# Editing a nanobody against a DUF433 domain-containing protein

A glutamate on a helix marks the site studied here on the DUF433 domain-containing protein from Truepera sp. Beside it lie tyrosines, aliphatic side chains and short strands with exposed backbone. All structures and shifts in binding described here came from computation, and none was tested experimentally.

Target sequence: MAIALEPIPLPLTADEHGVVRVTGTRVPIDFIVYDYRNGATAEDIVEHYPTLKLSDVHAVLSYYLEHRREVDAYVAEQEGLANAKRHEVERAYQRKDLRERLLARLQNPPPDSSR

Starting nanobody: QVQLVESGGGLVQAGGSLRLSCAASGRTSILKAMGWFRQAQGKEREFVATIFLSGGSTYYTNSVKGRFTISRDDATNTVYLQMNSLKPEDTAIYYCAAKRVNLPGLVGNAGLYNYWGQGTQVTVSS

Computed backbone of the complex, before any changes:
């Protein structure tokens, strides 16, 4: 008689922006992968992100080790999106700051330079 | 947003064929894959097939391999499920689904599909 084995669903959900998180938490799998790459154990990761269950961290790490190429590509894509958003915010701030300085000059013209 | 509209369901005798269609509209450029899940009465929704829109890779659940073929028409943002050699066990509501995540090892995980159609009934009589 063989033991009947049921598949265990991987505890992952994607949001409307394509960010894959551990189901029932706000923790992206990228954060688990980063900690693991830096030498963290599953127990260290749960300590860092206490809303995670240890079993879920092990499931994510097990999946990562079996699918390293595709998960690394996913993480790299998410890094690129985050960097692009950061630069967009920085450029918008720089444009706003320049505009404010220009408006201040128009309201407070410099003294006559024939001095 | 993305909207998915299924068509092509119906009643067919065992051994027969049906072709399901799913047309995607809206911000379709964000999509990485489109596919099909099905749900028989009293059972959980299960994965059927998915096609990745870049590269055209296809994935199938084991019970439909060799009988079902997923394909796409990029010009119309439409995917098709050709269902041949239908069995009574294929009776279910078939849902089109789409995801914006490129994780092929997780094609069967419904939680990674953000967009779903309303479903179309397929009934296979014996």
């Amino acid at each position: 008689m063989a033991i009947a084995l049921e598949p265990i669903p991987l505890p992952l959900t994607a949001d409307e922006h394509g960010v894959v998180r551990v189901t029932g938490t706000r923790v992206p799998i990228d954060f688990i992968v980063y900690d693991y790459r830096n030498g963290a154990t599953a127990e260290d990761i749960v300590e860092h992100y206490p809303t995670l269950k240890l079993s879920d961290v092990h499931a994510v790490l097990s999946y990562y080790l079996e699918h390293r190429r595709e998960v690394d590509a996913y993480v790299a894509e998410q890094e690129g999106l985050a960097n692009a958003k950061r630069h967009e915010v920085e450029r918008a701030y720089q444009r706003k700051d320049l505009r404010e300085r220009l408006l201040a000059r128009l309201q407070n013209p410099p003294p006559d330079s024939s001095r | 947003q993305v909207q998915l509209v299924e068509s092509g369901g119906g009643l067919v005798q065992a051994g027969g064929s049906l072709r399901l269609s799913c047309a995607a509209s809206g911000r379709t450029s964000i999509l990485k894959a489109m596919g099909w899940f099905r749900q028989a009465q009293g059972k959980e929704r299960e994965f059927v097939a998915t096609i990745f829109l870049s590269g055209g890779s296809t994935y199938y659940t084991n019970s439909v391999k060799g009988r079902f073929t997923i394909s796409r028409d990029d010009a119309t943002n439409t995917v098709y499920l050709q269902m041949n050699s239908l069995k009574p066990e294929d009776t279910a509501i078939y849902y089109c689904a789409a995801k914006r995540v490129n994780l092929p090892g997780l094609v069967g995980n419904a939680g990674l599909y953000n967009y779903w159609g309303q479903g179309t009934q397929v009934t296979v009589s014996s």

Residues are numbered sequentially along each chain, not by an antibody scheme. In the starting model, binder CDR3 residues 103 to 105 lay against that glutamate, target E70, while later residues of the loop followed the target from L10 to D15. Each trial edited the best design so far, called the reference, and was compared with it.

## Trial 1: N109Y

Binder N109, which hydrogen-bonded to the backbone of target L10 and L12, was changed to tyrosine. Predicted affinity fell, and the edit was dropped. The variant could not be placed reliably on the target, so loss of the amide's hydrogen bonds is only a possible explanation.

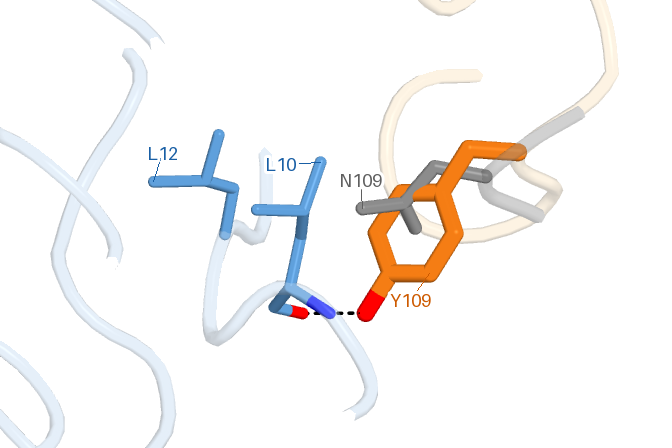
N109Y beside target L10 and L12, with the old side chain in gray, the new one in orange and target residues in blue. Here and below, any dashes link polar atoms that lie close in one sampled model; some don't hold up in repeat predictions, and the text doesn't count them.

## Trial 2: L103Y

Tyrosine replaced binder L103, which rested against E70 and V71 on the target helix. The edit was computed to be unfavorable, and leucine stayed. No dependable binding geometry emerged, but a larger, rigid ring may fit this surface poorly.

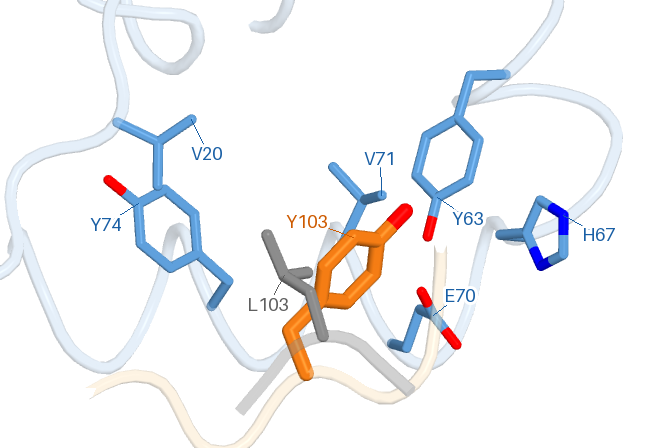
L103Y, overlaid on the earlier design's pose, with target V20, Y63, H67, E70, V71 and Y74.

## Trial 3: N114V

Late in CDR3, binder N114 touched target A14 and hydrogen-bonded to the backbone of A14 and D15. Changing it to valine gave a predicted gain, and the variant became the reference. V114 lay against target A14, D15 and E16, while binder N109 lost its bond to target L12. Nonpolar contact may have been worth more here than hydrogen bonds that compete with water.

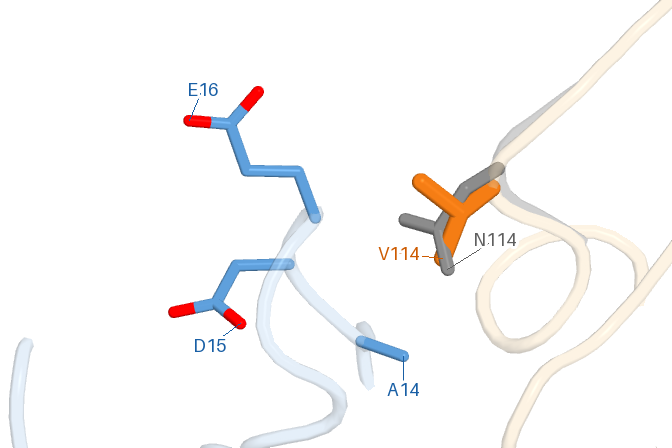
N114V with target A14, D15 and E16.

## Trial 4: N109Y

With V114 in place, binder N109 bonded only to the backbone of target L10, and tyrosine was substituted in this setting. The edit was predicted to be deleterious and was not kept. Y109 contacted target P9 and L10, while binder V101 lost contact with target Y74. The ring apparently did not make up for the small polar side chain it replaced.

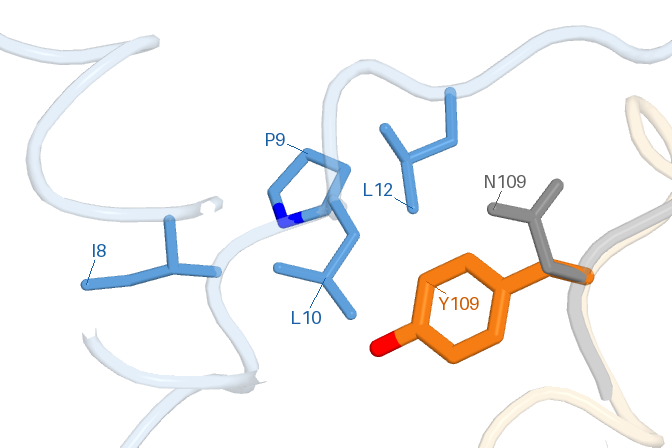
N109Y with target I8, P9, L10 and L12.

## Trial 5: G111V

Binder G111, joined to target A14 by a hydrogen bond between backbones, became valine. Predicted affinity fell sharply, leaving the reference unchanged. The variant's placement was uncertain. A side chain branched so close to the backbone may have hindered the loop's approach to the target strand.

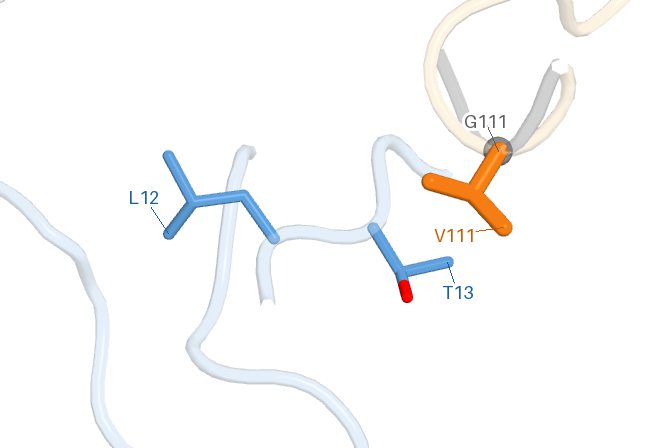
G111V with target L12 and T13.

## Trial 6: G105S and L112M

Serine replaced binder G105, whose backbone bonded to target E70, and methionine replaced binder L112, which contacted target L12, T13, A14 and V20. Together they were computed to be favorable, and both were carried forward.

S105 kept the backbone bond, added hydrogen bonds to target Y63 and E70, and touched H67. M112 retained the leucine's contacts except A14. Elsewhere, binder L103 reached target Y74, while binder L106 and N109 lost their interactions with target L10. A small hydroxyl linking polar groups is a plausible source of the gain, but neither edit was tried alone.

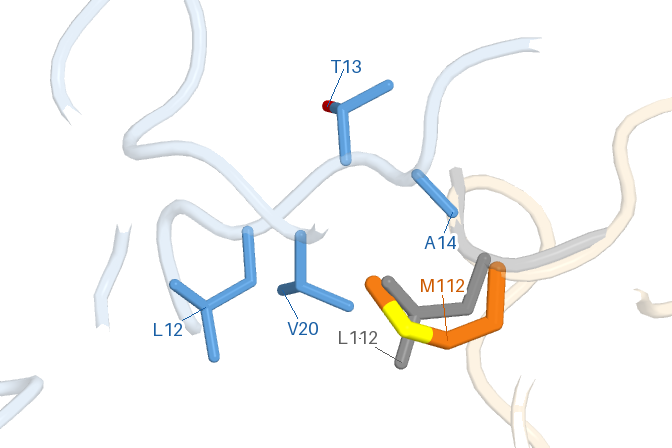
L112M with target L12, T13, A14 and V20.

## Trial 7: G111D

Aspartate was placed at binder G111, the backbone partner of target A14. The edit was predicted to be neutral, so glycine remained. D111 preserved the backbone bond and also touched target T13. The position thus seemed to have room for a side chain, suggesting that valine's difficulty lay in its shape.

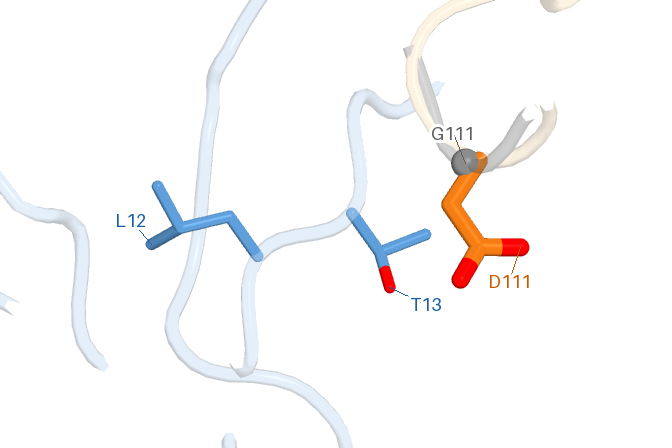
G111D with target L12 and T13.

## Trial 8: K99M

Binder K99, at the start of CDR3, had no persistent contact with the target and was changed to methionine. Predicted affinity rose, and the edit joined the reference. M99 made no consistent contact either, so the interface does not explain the result. Removing the charge might have affected the loop's conformation.

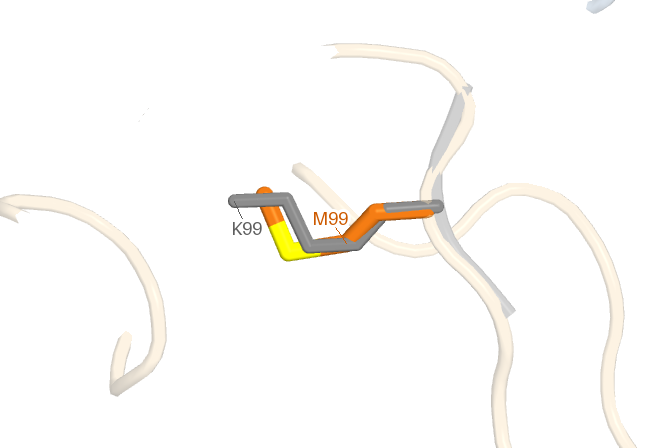
K99M, with no target residue close enough to be drawn.

## Trial 9: S105T and V114F

Binder S105, which bonded to target Y63 and E70 and touched H67, became threonine. Binder V114, lying against target A14, D15 and E16, became phenylalanine. The pair gave a predicted loss and was discarded.

T105 kept the serine's interactions and pressed against target E70, whereas F114 lost A14. Binder R100 and Y115 gained bonds to the backbone of target H17 and E16, respectively, but R100 no longer packed against E16, nor binder V101 against target V20. Added bulk may have shifted the loop, though the cost cannot be assigned to either edit.

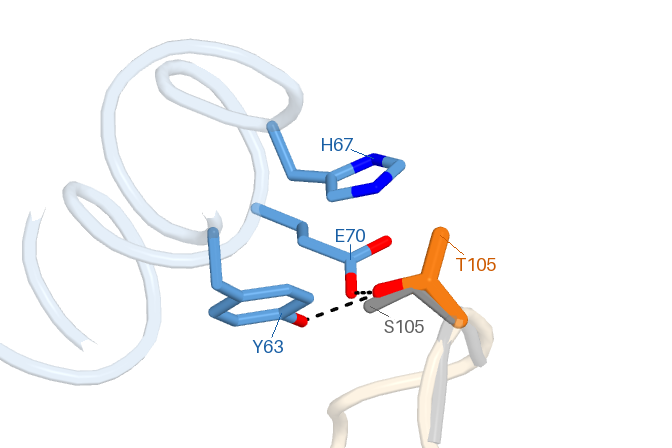
S105T with target Y63, H67 and E70.

## Trial 10: L103N

Asparagine replaced binder L103, which now sat against target E70 and Y74. A large predicted loss followed, and leucine was retained. The model gave no trustworthy arrangement of the complex. Because the two side chains are similar in size, the result suggests a need for nonpolar character here.

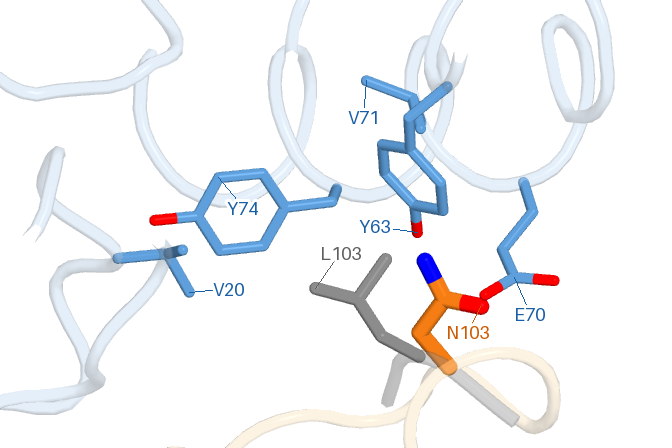
L103N, overlaid on the earlier design's pose, with target V20, Y63, E70, V71 and Y74.

## Trial 11: V114Y

Binder V114, in contact with target A14, D15 and E16, was changed to tyrosine. Predicted affinity was essentially unchanged, and valine stayed. Y114 touched target D15 and E16 and hydrogen-bonded to E16, but it lost A14, and binder R100 lost its packing against E16. These changes may have offset one another.

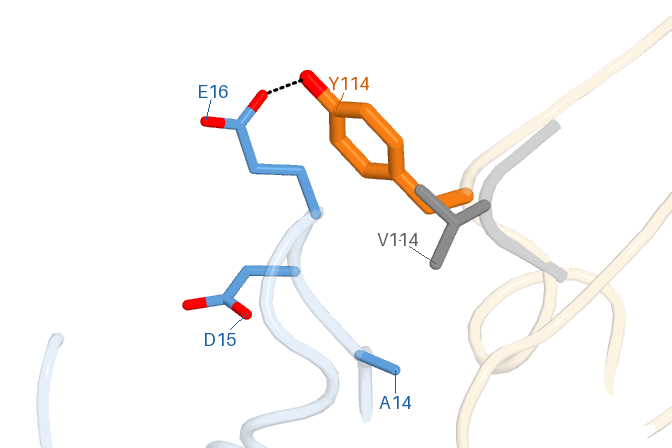
V114Y with target A14, D15 and E16.

## Trial 12: S105E and L106H

Glutamate replaced binder S105, the partner of target Y63, H67 and E70, while histidine replaced binder L106, which leaned on Y63. The combination was computed to be strongly unfavorable and was set aside. New contacts could not be assigned with confidence. Repulsion from target E70 and loss of a nonpolar partner for Y63 are both plausible, and the trial did not separate them.

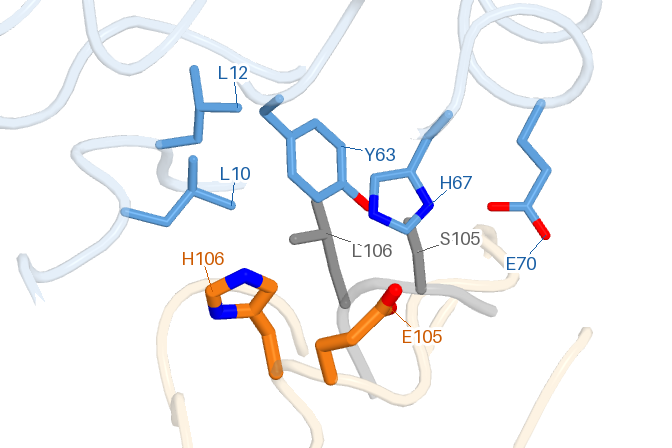
S105E and L106H with target L10, L12, Y63, H67 and E70.

## Trial 13: P104F and L106F

Binder P104 touched target E70, binder L106 touched target Y63, and both became phenylalanine. Predicted affinity fell steeply, and neither edit was kept.

F104 stayed against target E70 and bonded to it through its own backbone, and F106 contacted target L12 and Y63. Binder S105 exchanged its hydrogen bond to Y63 for one to H67. These contacts do not readily account for so large a loss. Removing proline's rigidity or crowding the loop with rings may have contributed.

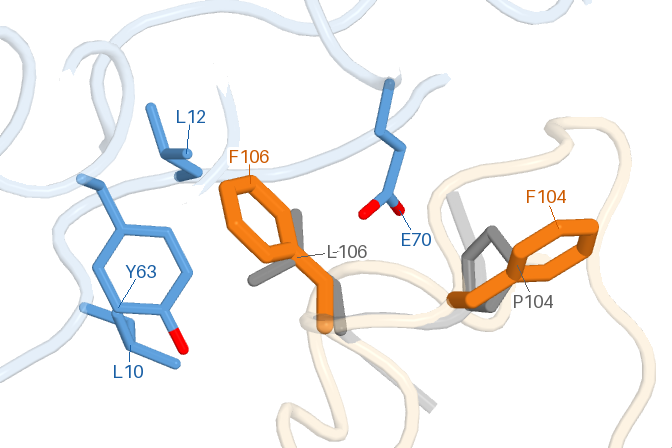
P104F and L106F with target L10, L12, Y63 and E70.

## Trial 14: Y115I

At the end of CDR3, binder Y115 only grazed target E16. Its replacement by isoleucine was predicted to be neutral and was not adopted. I115 had no lasting target contact. Binder R100 lost packing against target E16 and G18, as did binder P104 against E70. Position 115 probably contributed little to the interface.

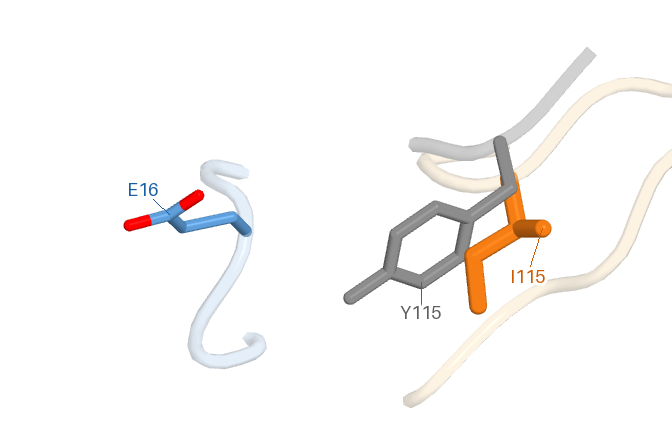
Y115I with target E16.

## Trial 15: S105K

Lysine replaced binder S105, which hydrogen-bonded to target Y63 and E70 and lay against H67. The result was a predicted loss, so serine remained. K105 touched target Y63 and H67 without any of the serine's hydrogen bonds, while binder N109 regained its bond to target L10. No salt bridge to E70 appeared, suggesting that fit mattered more here than opposite charge.

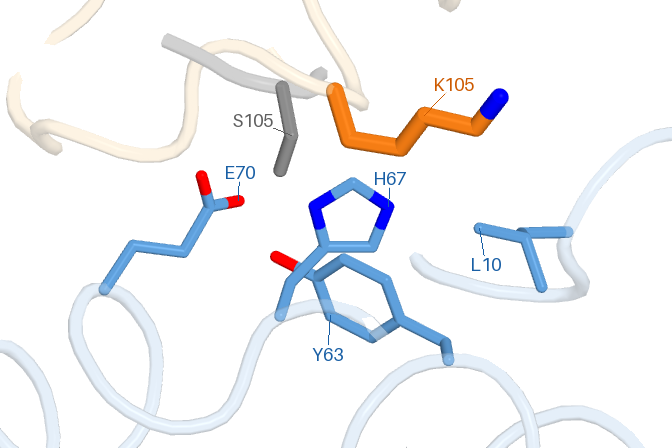
S105K with target L10, Y63, H67 and E70.

## Trial 16: G111S

Binder G111, still paired with the backbone of target A14, became serine. No appreciable change in affinity was predicted, and the reference stood. S111 kept that pairing, touched target T13 and bonded to the backbone of L12. Binder N109 lost its own bond to L12, which had returned in the reference, so one hydrogen bond may simply have replaced another.

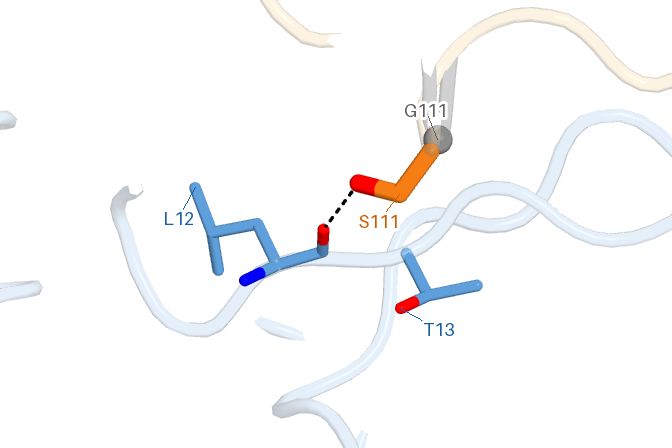
G111S with target L12 and T13.

## Trial 17: L103F

Phenylalanine took the place of binder L103, next to target E70 and Y74. The edit was predicted to be deleterious and was rejected. F103 reached target V20, I29, Y63, E70, V71 and Y74, while binder M112 lost contact with target T13. Despite its wider reach, the ring may have strained the loop's fit, in keeping with the tyrosine result.

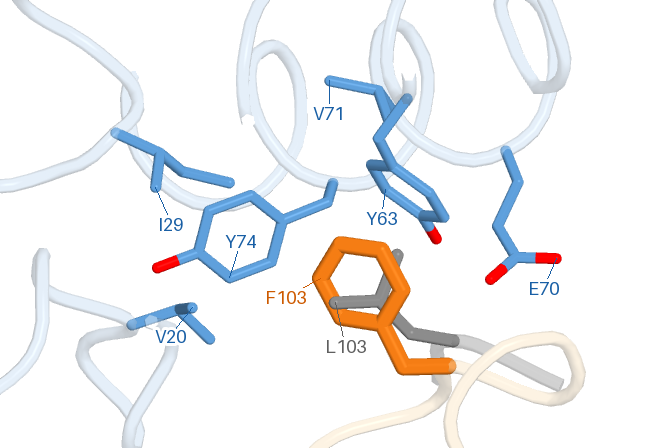
L103F with target V20, I29, Y63, E70, V71 and Y74.

## The design with K99M, G105S, L112M and N114V

The best design overall was the reference established in trial 8, which carried these four edits. It showed a large predicted gain over the starting nanobody, and its interface was modelled with confidence.

Final sequence: QVQLVESGGGLVQAGGSLRLSCAASGRTSILKAMGWFRQAQGKEREFVATIFLSGGSTYYTNSVKGRFTISRDDATNTVYLQMNSLKPEDTAIYYCAAMRVNLPSLVGNAGMYVYWGQGTQVTVSS

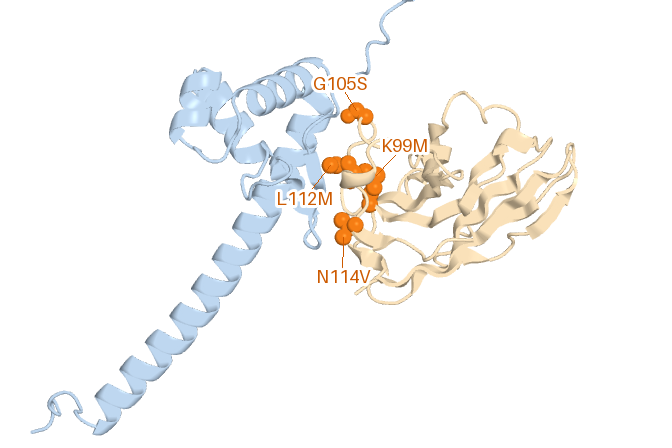
The whole final complex, with the target in pale blue, the binder in pale orange and side chains that differ from the start as orange spheres.

## What the target wants from a binder

Against the target's helices, the predictions favored a medium-sized aliphatic side chain at binder 103, where leucine met target E70 and Y74. They also favored a small hydroxyl at 105, where serine linked target Y63 and E70, although its gain came jointly with M112. Binder P104 and L106 flanked this serine and were changed only in paired edits.

Along the target's strands, the favored design placed methionine at binder 112 over target L12, T13, A14 and V20, and valine at 114, where tyrosine did about as well. Binder N109 and G111 bonded to the target backbone, and serine or aspartate was tolerated at 111. Methionine was preferred to lysine at 99 without any steady contact. Also part of the interface, but never edited, were binder R100 against target E16 to G18, binder V101 against target G18, V20 and Y74, and a salt bridge from CDR1 K32 to target E77.

The predictions argued against aromatic rings or asparagine at binder 103, lysine at 105, tyrosine at 109 and valine at 111. They also disfavored the pairs S105T with V114F, S105E with L106H, and P104F with L106F. No edit that introduced an aromatic ring raised predicted affinity, even when the ring reached more of the target.